Mutations in a minibinder against an Actinomycetes YCII-related domain-containing protein

The target is a YCII-related domain-containing protein from Actinomycetes.

Target sequence: MFVITLSYVADLDRIDEAMDDHREWVDGQFEDGVFVASGAMVPRTGGVILAAGLERPELEARLALDPFQQKGLAEYTIVEFAPRKVVPGLERLQA

Starting binder sequence: MSFYQRILREVAAESGPEAVRRVFPVYVRDIRRQGRKSGLEAEARAEVDALSRLLEELLEEVARREAAQ

The predicted pose of the binder on its target:
């Protein structure tokens, strides 16, 4: 399972201009079943994505299609972890 | 070489044929989506065809290396 953080490196006006394209890309990853949660950081300095059911190389290839990355609007950090415990109903995250 | 082809080659070199097979349909979908949004559907079809030929080449290269061992 992965925690992805993206840190904005551009003005929020630039981020907002690309947001619809970014969300469309995000929706595709949810449809494929590889993203399980995503949202804006608080305060709004970036975003967080939770991903599961794939290996790191596939994740990186998918992230390369993010409009925020392609336009140089954000920098990414990827943390992989082995989930020891999940709430009832989320057992599929425990590969 | 296109962005899509470059990354698919990198995945093949670093992660092998199973990762390439998982990434390929994701990239085809993005190429087609970008073509529709830009009004460049013919160019998108050509890019998909080129990426498909690259997939076959990469998988054949892996098979040759494995057979030589």
């Amino acid at each position: 399972m992965f925690v992805i953080t993206l840190s904005y490196v551009a003005d929020l006006d630039r981020i907002d201009e690309a947001m619809d394209d970014h969300r469309e890309w995000v929706d595709g990853q949810f449809e494929d079943g590889v993203f399980v949660a995503s949202g804006a950081m608080v305060p709004r300095t970036g975003g967080v994505i939770l991903a599961a059911g794939l290996e790191r190389p596939e994740l990186e290839a998918r992230l390369a299609l993010d409009p925020f990355q392609q336009k140089g609007l954000a920098e990414y950090t990827i943390v992989e972890f082995a989930p020891r415990k999940v709430v009832p109903g989320l057992e599929r995250l425990q590969a | 070489m296109s962005f899509y082809q470059r990354i698919l080659r990198e995945v093949a070199a670093e992660s092998g044929p199973e990762a390439v097979r998982r990434v390929f349909p994701v990239y085809v979908r993005d190429i087609r989506r970008q073509g529709r949004k830009s009004g460049l559907e013919a160019e998108a079809r050509a890019e998909v065809d080129a990426l498909s030929r690259l997939l076959e080449e990469l998988l054949e290269e892996v098979a040759r290396r494995e057979a030589a061992q």

All structures and effects are computed rather than measured, each effect coming from a comparison of predicted interfaces.

The first candidate changes binder Phe3 to His and ranks far worse than the starting design, which remains the incumbent. Phe3, in helix 1, rests against target Ala64 and Leu65. The more polar histidine may suit this nonpolar patch less well, but the mutant has no reliable predicted placement, so the cause stays open.

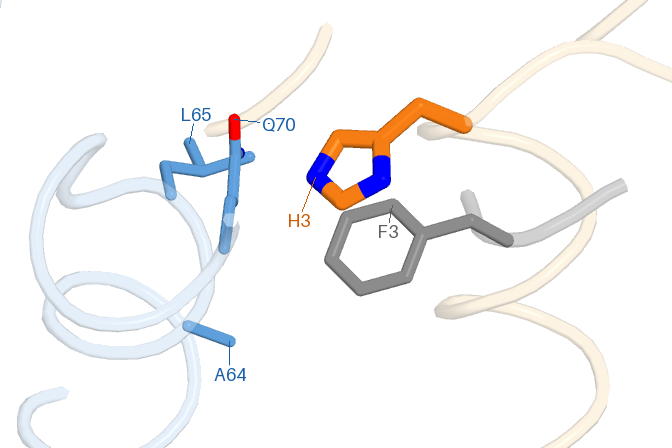
Phe3 to His near target Ala64, Leu65 and Gln70, with the old side chain gray, the new one orange and target residues blue. These views use one predicted model apiece and draw its polar contacts as dashes; the text counts only contacts that most of the models share.

Asp30 to Gln together with Leu55 to His also ranks far worse. Asp30, in helix 2, lies against target Leu65, whereas Leu55, in helix 3, makes no lasting target contact. No credible complex emerges, and neither mutation can be singled out.

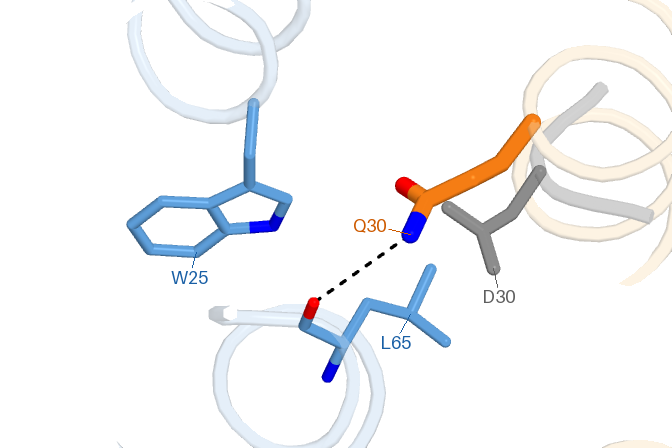
Asp30 to Gln near target Trp25 and Leu65.

With Val11 to Gly, the binder ranks far worse. Val11 only grazes target Ala61, so lost contact hardly explains why the prediction cannot settle on a binding mode. Glycine's flexibility may instead destabilize helix 1.

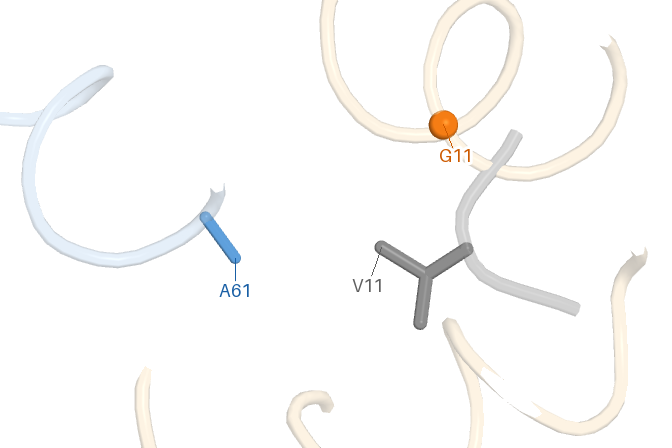
Val11 to Gly beside target Ala61.

The next candidate combines Phe3 to Asn, Arg22 to Asn, Val26 to Thr and Tyr27 to Ile. It ranks better and becomes the incumbent. Asn3 leaves the interface, showing that phenylalanine is dispensable in this combination. In helix 2, Asn22 trades arginine's packing and salt bridge with target Glu58 for a backbone hydrogen bond to target Arg62. Thr26 keeps valine's contact with Arg62, and its hydroxyl bonds to target Gln29. Ile27 merely brushes target Leu65, where tyrosine leaned on both Leu65 and Ala61 and hydrogen-bonded to the Ala61 backbone.

The binder also shifts, bringing its Glu14 onto target Pro57 and letting its Arg29 and Asp30 hydrogen-bond to the target's Gly28 backbone and Gln70, respectively. Smaller side chains may permit this reseating, but no single mutation can take the credit.

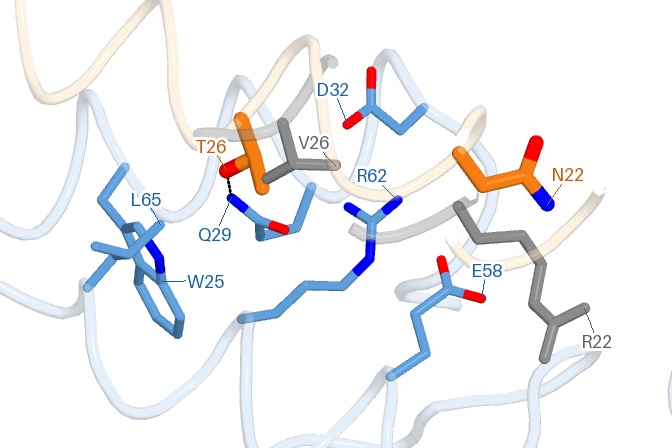
Val26 to Thr and Arg22 to Asn near target Gln29, Glu58, Arg62 and Leu65.

Glu14 to Asp, Ala19 to Leu, Val23 to Pro and Arg36 to Ala together rank far worse, with no dependable placement. In the incumbent, Glu14 meets target Pro57, Ala19 and Val23 border target Glu58, and Arg36 pairs with target Glu24. A helix-breaking proline and a lost salt bridge are both plausible causes.

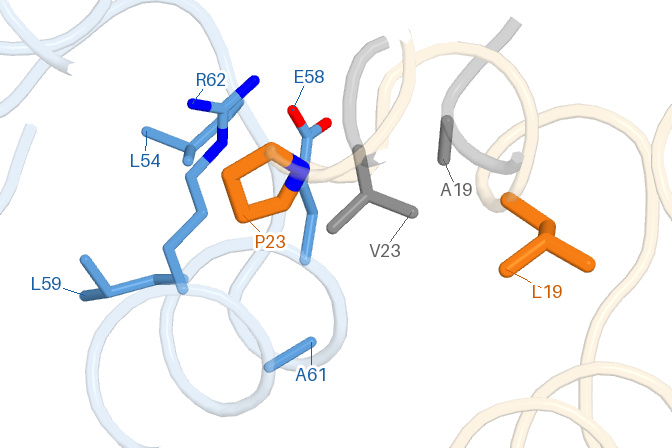
Val23 to Pro and Ala19 to Leu, overlaid on the incumbent's pose near target Glu58, Ala61 and Arg62.

Arg33 to Asn leaves the ranking about level, and the incumbent stays. The arginine, in helix 2, lies against target Asp21 and Glu24, forming a salt bridge with Asp21 and a hydrogen bond with target Gln70. Asparagine instead touches and hydrogen-bonds to Glu24, while binder Lys37 gains a salt bridge to that residue, perhaps compensating.

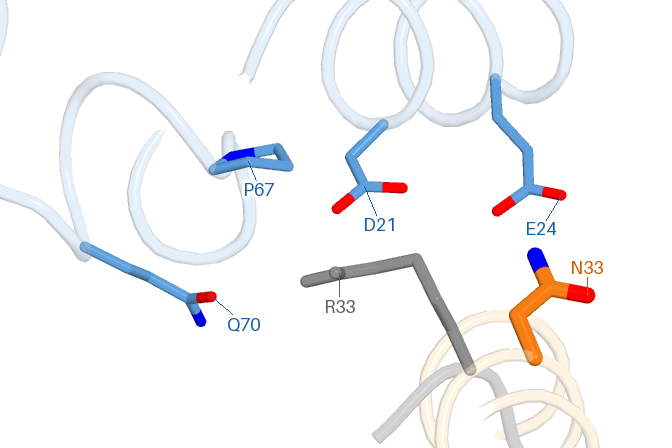
Arg33 to Asn near target Asp21, Glu24 and Gln70.

Arg33 to Tyr likewise ranks about the same and is not adopted. Tyrosine keeps the packing against target Asp21 and Glu24 and replaces the Asp21 salt bridge with a hydrogen bond. Position 33 apparently needs no charge if it can still donate a hydrogen bond to this acidic patch.

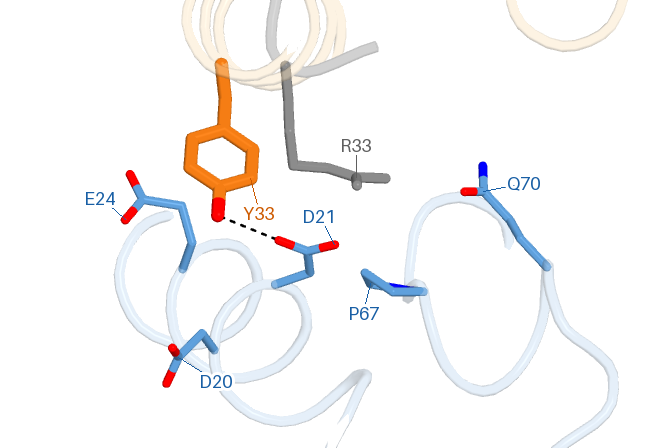
Arg33 to Tyr near target Asp21, Glu24 and Gln70.

A candidate carrying Val23 to Asn and Arg36 to Gln ranks far worse and cannot be placed with confidence. It makes a nonpolar contact with target Glu58 polar and removes the charge that pairs with target Glu24. Either could matter, although Arg36 also loses that bridge in the Tyr33 candidate at little net cost.

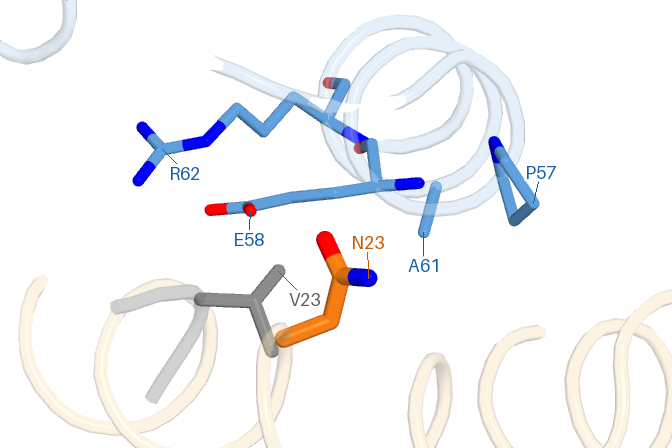
Val23 to Asn near target Glu58, Ala61 and Arg62.

Asp30 to Gln, now on its own, ranks worse. Aspartate sits against target Leu65 and hydrogen-bonds to target Gln70, whereas glutamine bonds to the Leu65 backbone instead. Contacts along both interface helices rearrange, with binder Thr26 losing its packing on target Arg62, suggesting that the longer side chain disturbs the fit.

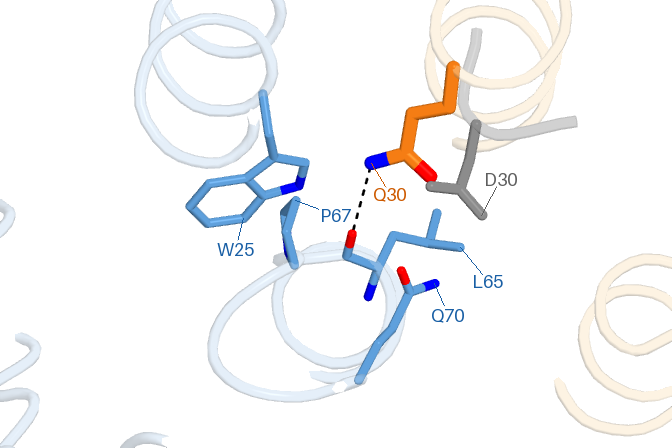
Asp30 to Gln near target Leu65, Pro67 and Gln70.

Changing Glu14 to Arg gives a candidate that ranks better and takes over as incumbent. This helix 1 position keeps its contact with target Pro57 and adds a salt bridge to target Glu60. Placing a positive charge instead of a negative one near that carboxylate probably accounts for the gain.

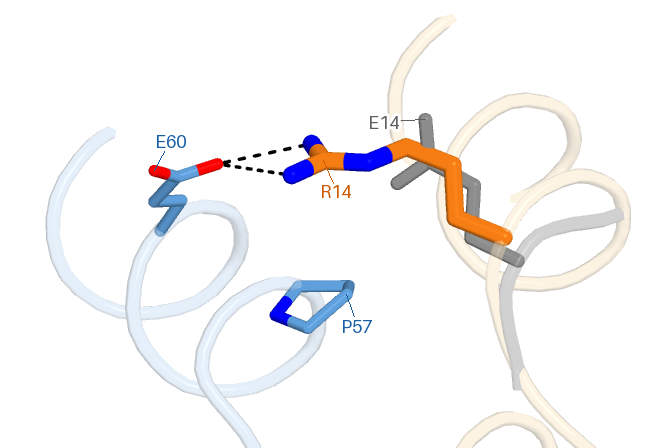
Glu14 to Arg beside target Pro57 and Glu60.

The combination of Ile7 to Val, Val11 to Ile, Arg14 to Ser and Thr26 to Ser ranks far worse. Ile11 fits more closely against target Ala61, but Val7 largely withdraws from it. Ser14 loses the bridge to target Glu60 and scarcely reaches Pro57, while Ser26 keeps the bond to target Gln29 but no longer packs against Arg62. The shortened side chains probably cover the target too thinly.

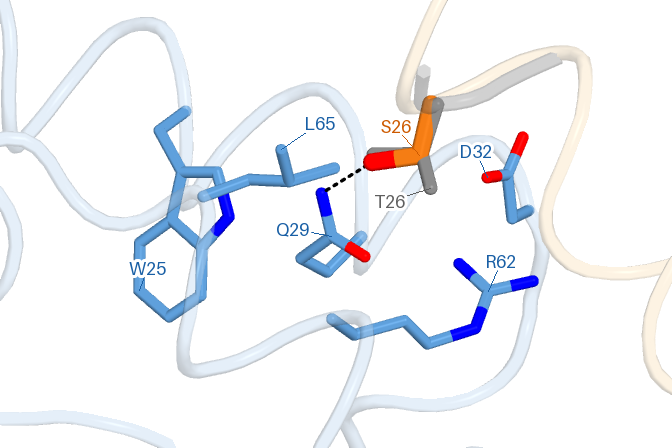
Thr26 to Ser near target Gln29, Arg62 and Leu65.

Tyr4 to Phe with Lys37 to Val ranks far worse too. Phe4 preserves tyrosine's contact with target Leu65, but Val37 leaves the interface, giving up lysine's salt bridge to target Asp21. That loss is the likelier cause, despite relief from nearby target Lys71, though the missing tyrosine hydroxyl is not tested separately.

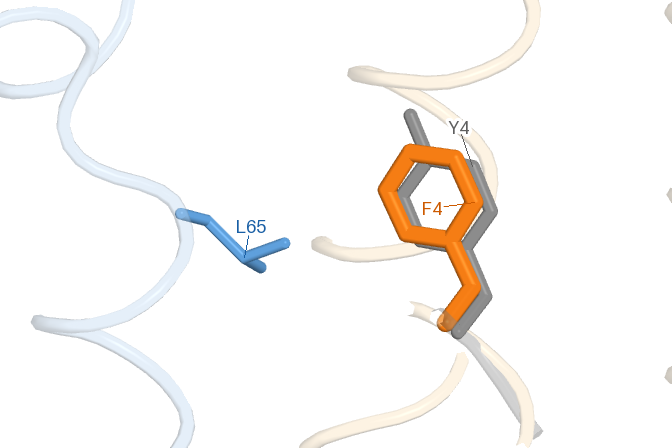
Tyr4 to Phe beside target Leu65.

Ile7 to Lys, Arg14 to Lys, Val23 to Ile and Arg33 to Glu yield a candidate that ranks far worse and lacks a trustworthy pose. The original residues contact target Ala61, Glu60, Glu58 and Asp21, respectively. Lys7 brings charge to a nonpolar contact and Glu33 would face an acidic patch, so either may contribute.

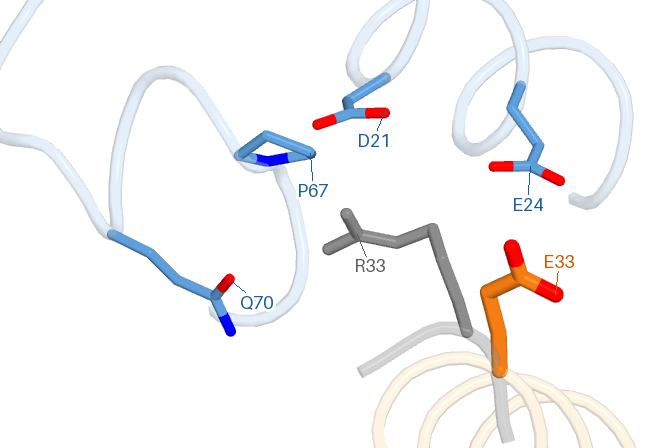
Arg33 to Glu near target Asp21, Glu24 and Gln70.

When Arg29 changes to His, the design ranks far worse. Although close to the like charge of target Arg62, this helix 2 arginine forms a salt bridge with target Asp32, rests on target Gly28 and hydrogen-bonds to its backbone. Histidine only skims target Glu24, and binder Arg33 and Arg36 also lose contacts. Arginine's reach and charge seem to anchor this stretch.

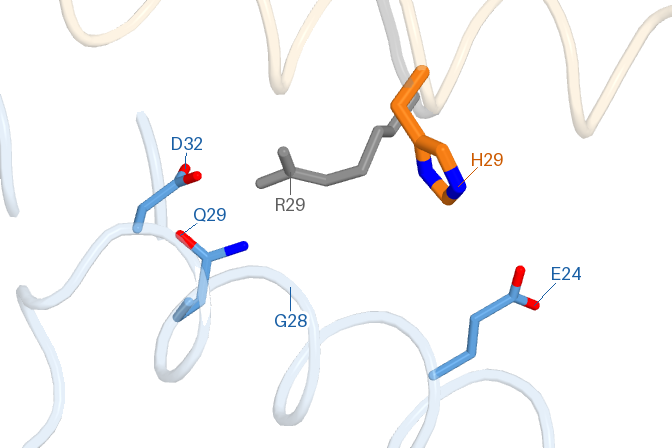
Arg29 to His near target Glu24, Gly28 and Asp32.

Arg29 to Glu, Arg33 to Phe, Gln34 to Ser and Lys37 to Val collectively rank far worse, leaving the binding mode unresolved. Gln34 has only a marginal contact with target Gln70, but the other mutations remove the positive charges facing target Asp32 and Asp21. Glu29 may additionally repel Asp32.

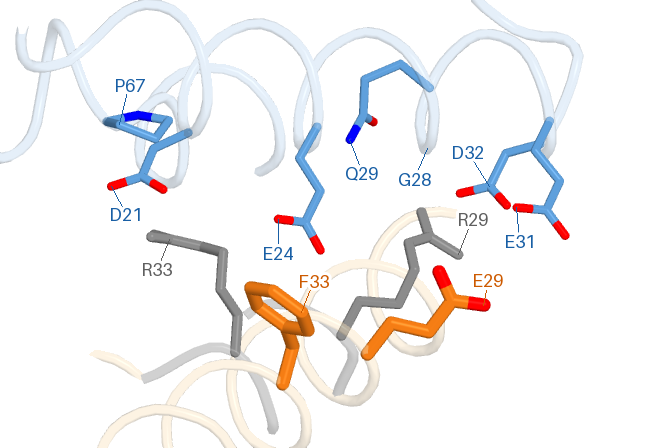
Arg33 to Phe and Arg29 to Glu, overlaid on the incumbent's pose near target Asp21, Glu24 and Asp32.

Asn3 to Phe and Thr26 to Val, both returns to starting residues, make a candidate that ranks better and is the new incumbent. Unlike asparagine, Phe3 reaches the target, lying against Leu65 and Gln70. Val26 gives up the hydrogen bond to target Gln29 but touches Leu65 as well as Arg62. Binder Asn22 gains a hydrogen bond to target Glu58, while Arg29 releases target Gly28. Fuller nonpolar coverage of Leu65 plausibly outweighs the losses, though the two mutations are not separated.

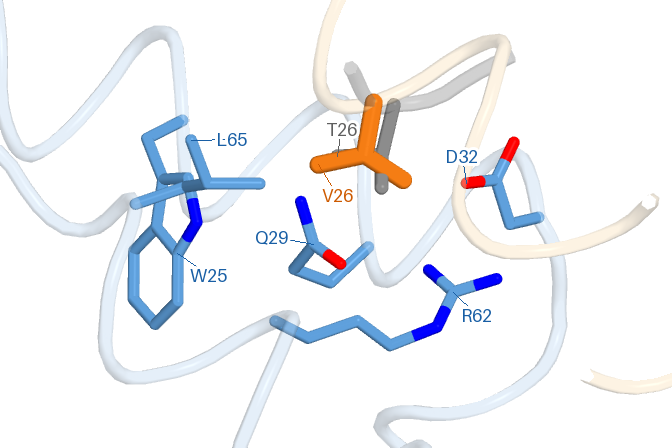
Thr26 to Val near target Gln29, Arg62 and Leu65.

For Asp30 to Glu, the ranking is worse. Glutamate still touches target Leu65, but loses the hydrogen bond to target Gln70 and brings its charge near target Asp21. Binder Phe3 and Val26 also slip off Leu65. As with glutamine, the extra length appears to fit poorly.

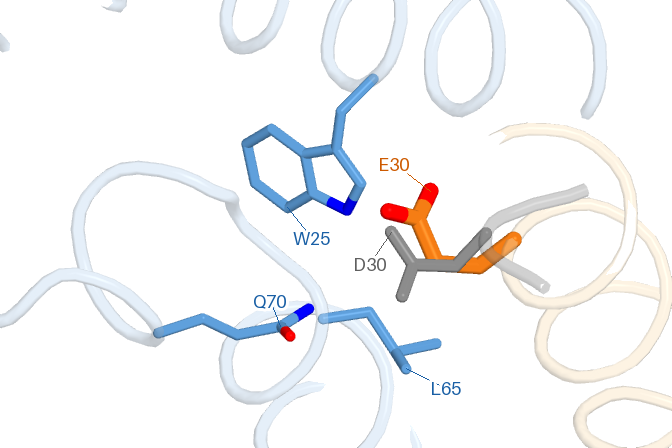
Asp30 to Glu near target Trp25, Leu65 and Gln70.

Pairing Ile7 to Gln with Val23 to Met ranks far worse. Isoleucine covers target Ala61 and Leu65, whereas the polar Gln7 only brushes Ala61 and Ala64. Met23 keeps valine's contact with Ala61 but leaves target Glu58 for Arg62 and Leu65, and binder Asn22 loses its bonds to Glu58 and Arg62. Poorer packing at position 7 and crowding at 23 could each contribute.

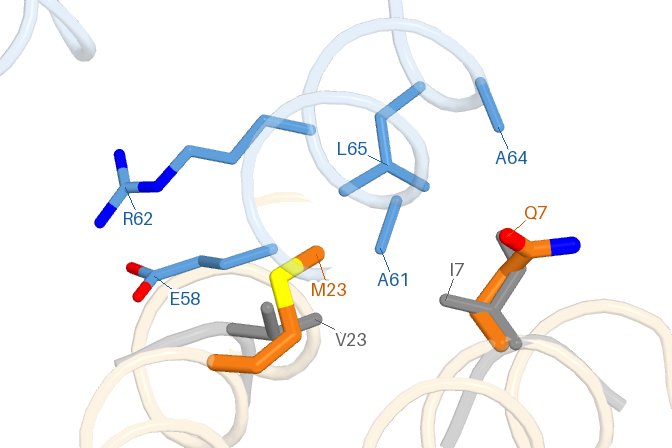
Val23 to Met and Ile7 to Gln near target Glu58, Ala61, Arg62 and Leu65.

A candidate with Asn22 to Tyr, Val26 to Ile, Arg29 to Phe and Asp30 to Gln ranks far worse, and no convincing complex is predicted. It replaces the residues bonded to target Glu58, Asp32 and Gln70 and enlarges the one against target Arg62 and Leu65. Earlier single mutations make positions 29 and 30 suspects without clearing the others.

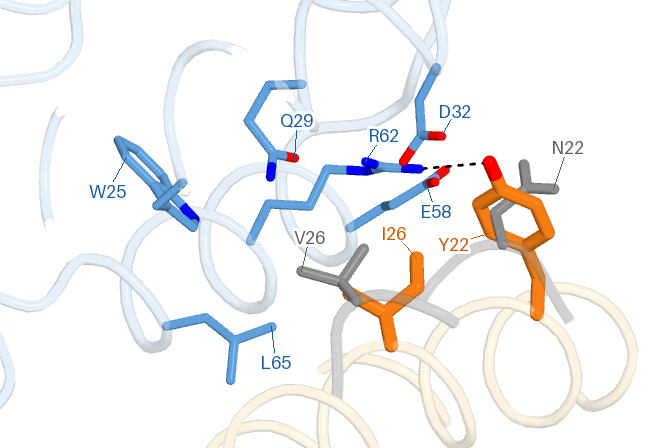
Val26 to Ile and Asn22 to Tyr near target Glu58, Arg62 and Leu65.

The best design is thus the incumbent with Phe3 and Val26 restored. It ranks far better than the start, has a confidently predicted interface, and retains Glu14 to Arg, Arg22 to Asn and Tyr27 to Ile.

Final binder sequence: MSFYQRILREVAARSGPEAVRNVFPVIVRDIRRQGRKSGLEAEARAEVDALSRLLEELLEEVARREAAQ

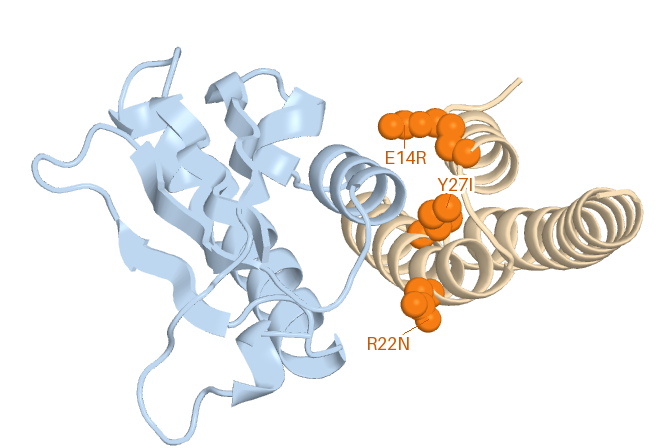
The final complex, with the target pale blue, the binder pale orange and side chains that differ from the start as orange spheres.

Against this target, the predictions favor nonpolar packing around its Ala61 and Leu65, supplied by binder Phe3, Tyr4, Ile7, Val23, Val26 and Ile27. Short polar residues flank this core, with binder Asn22 bonding to target Glu58 and Arg62, and binder Asp30 to target Gln70. Long, positive side chains suit the acidic rim: binder Arg14 for target Glu60, Arg29 for Asp32, Arg36 for Glu24 and Lys37 for Asp21. Binder position 33 accepts arginine, asparagine or tyrosine, all hydrogen-bond donors.

Single mutations argue against histidine at binder positions 3 and 29, glycine at 11, and the longer glutamine or glutamate at 30. With less certainty, since the evidence comes from combined mutations, the predictions also disfavor polar residues at 7, replacing Val23, and removing the positive charge at 37.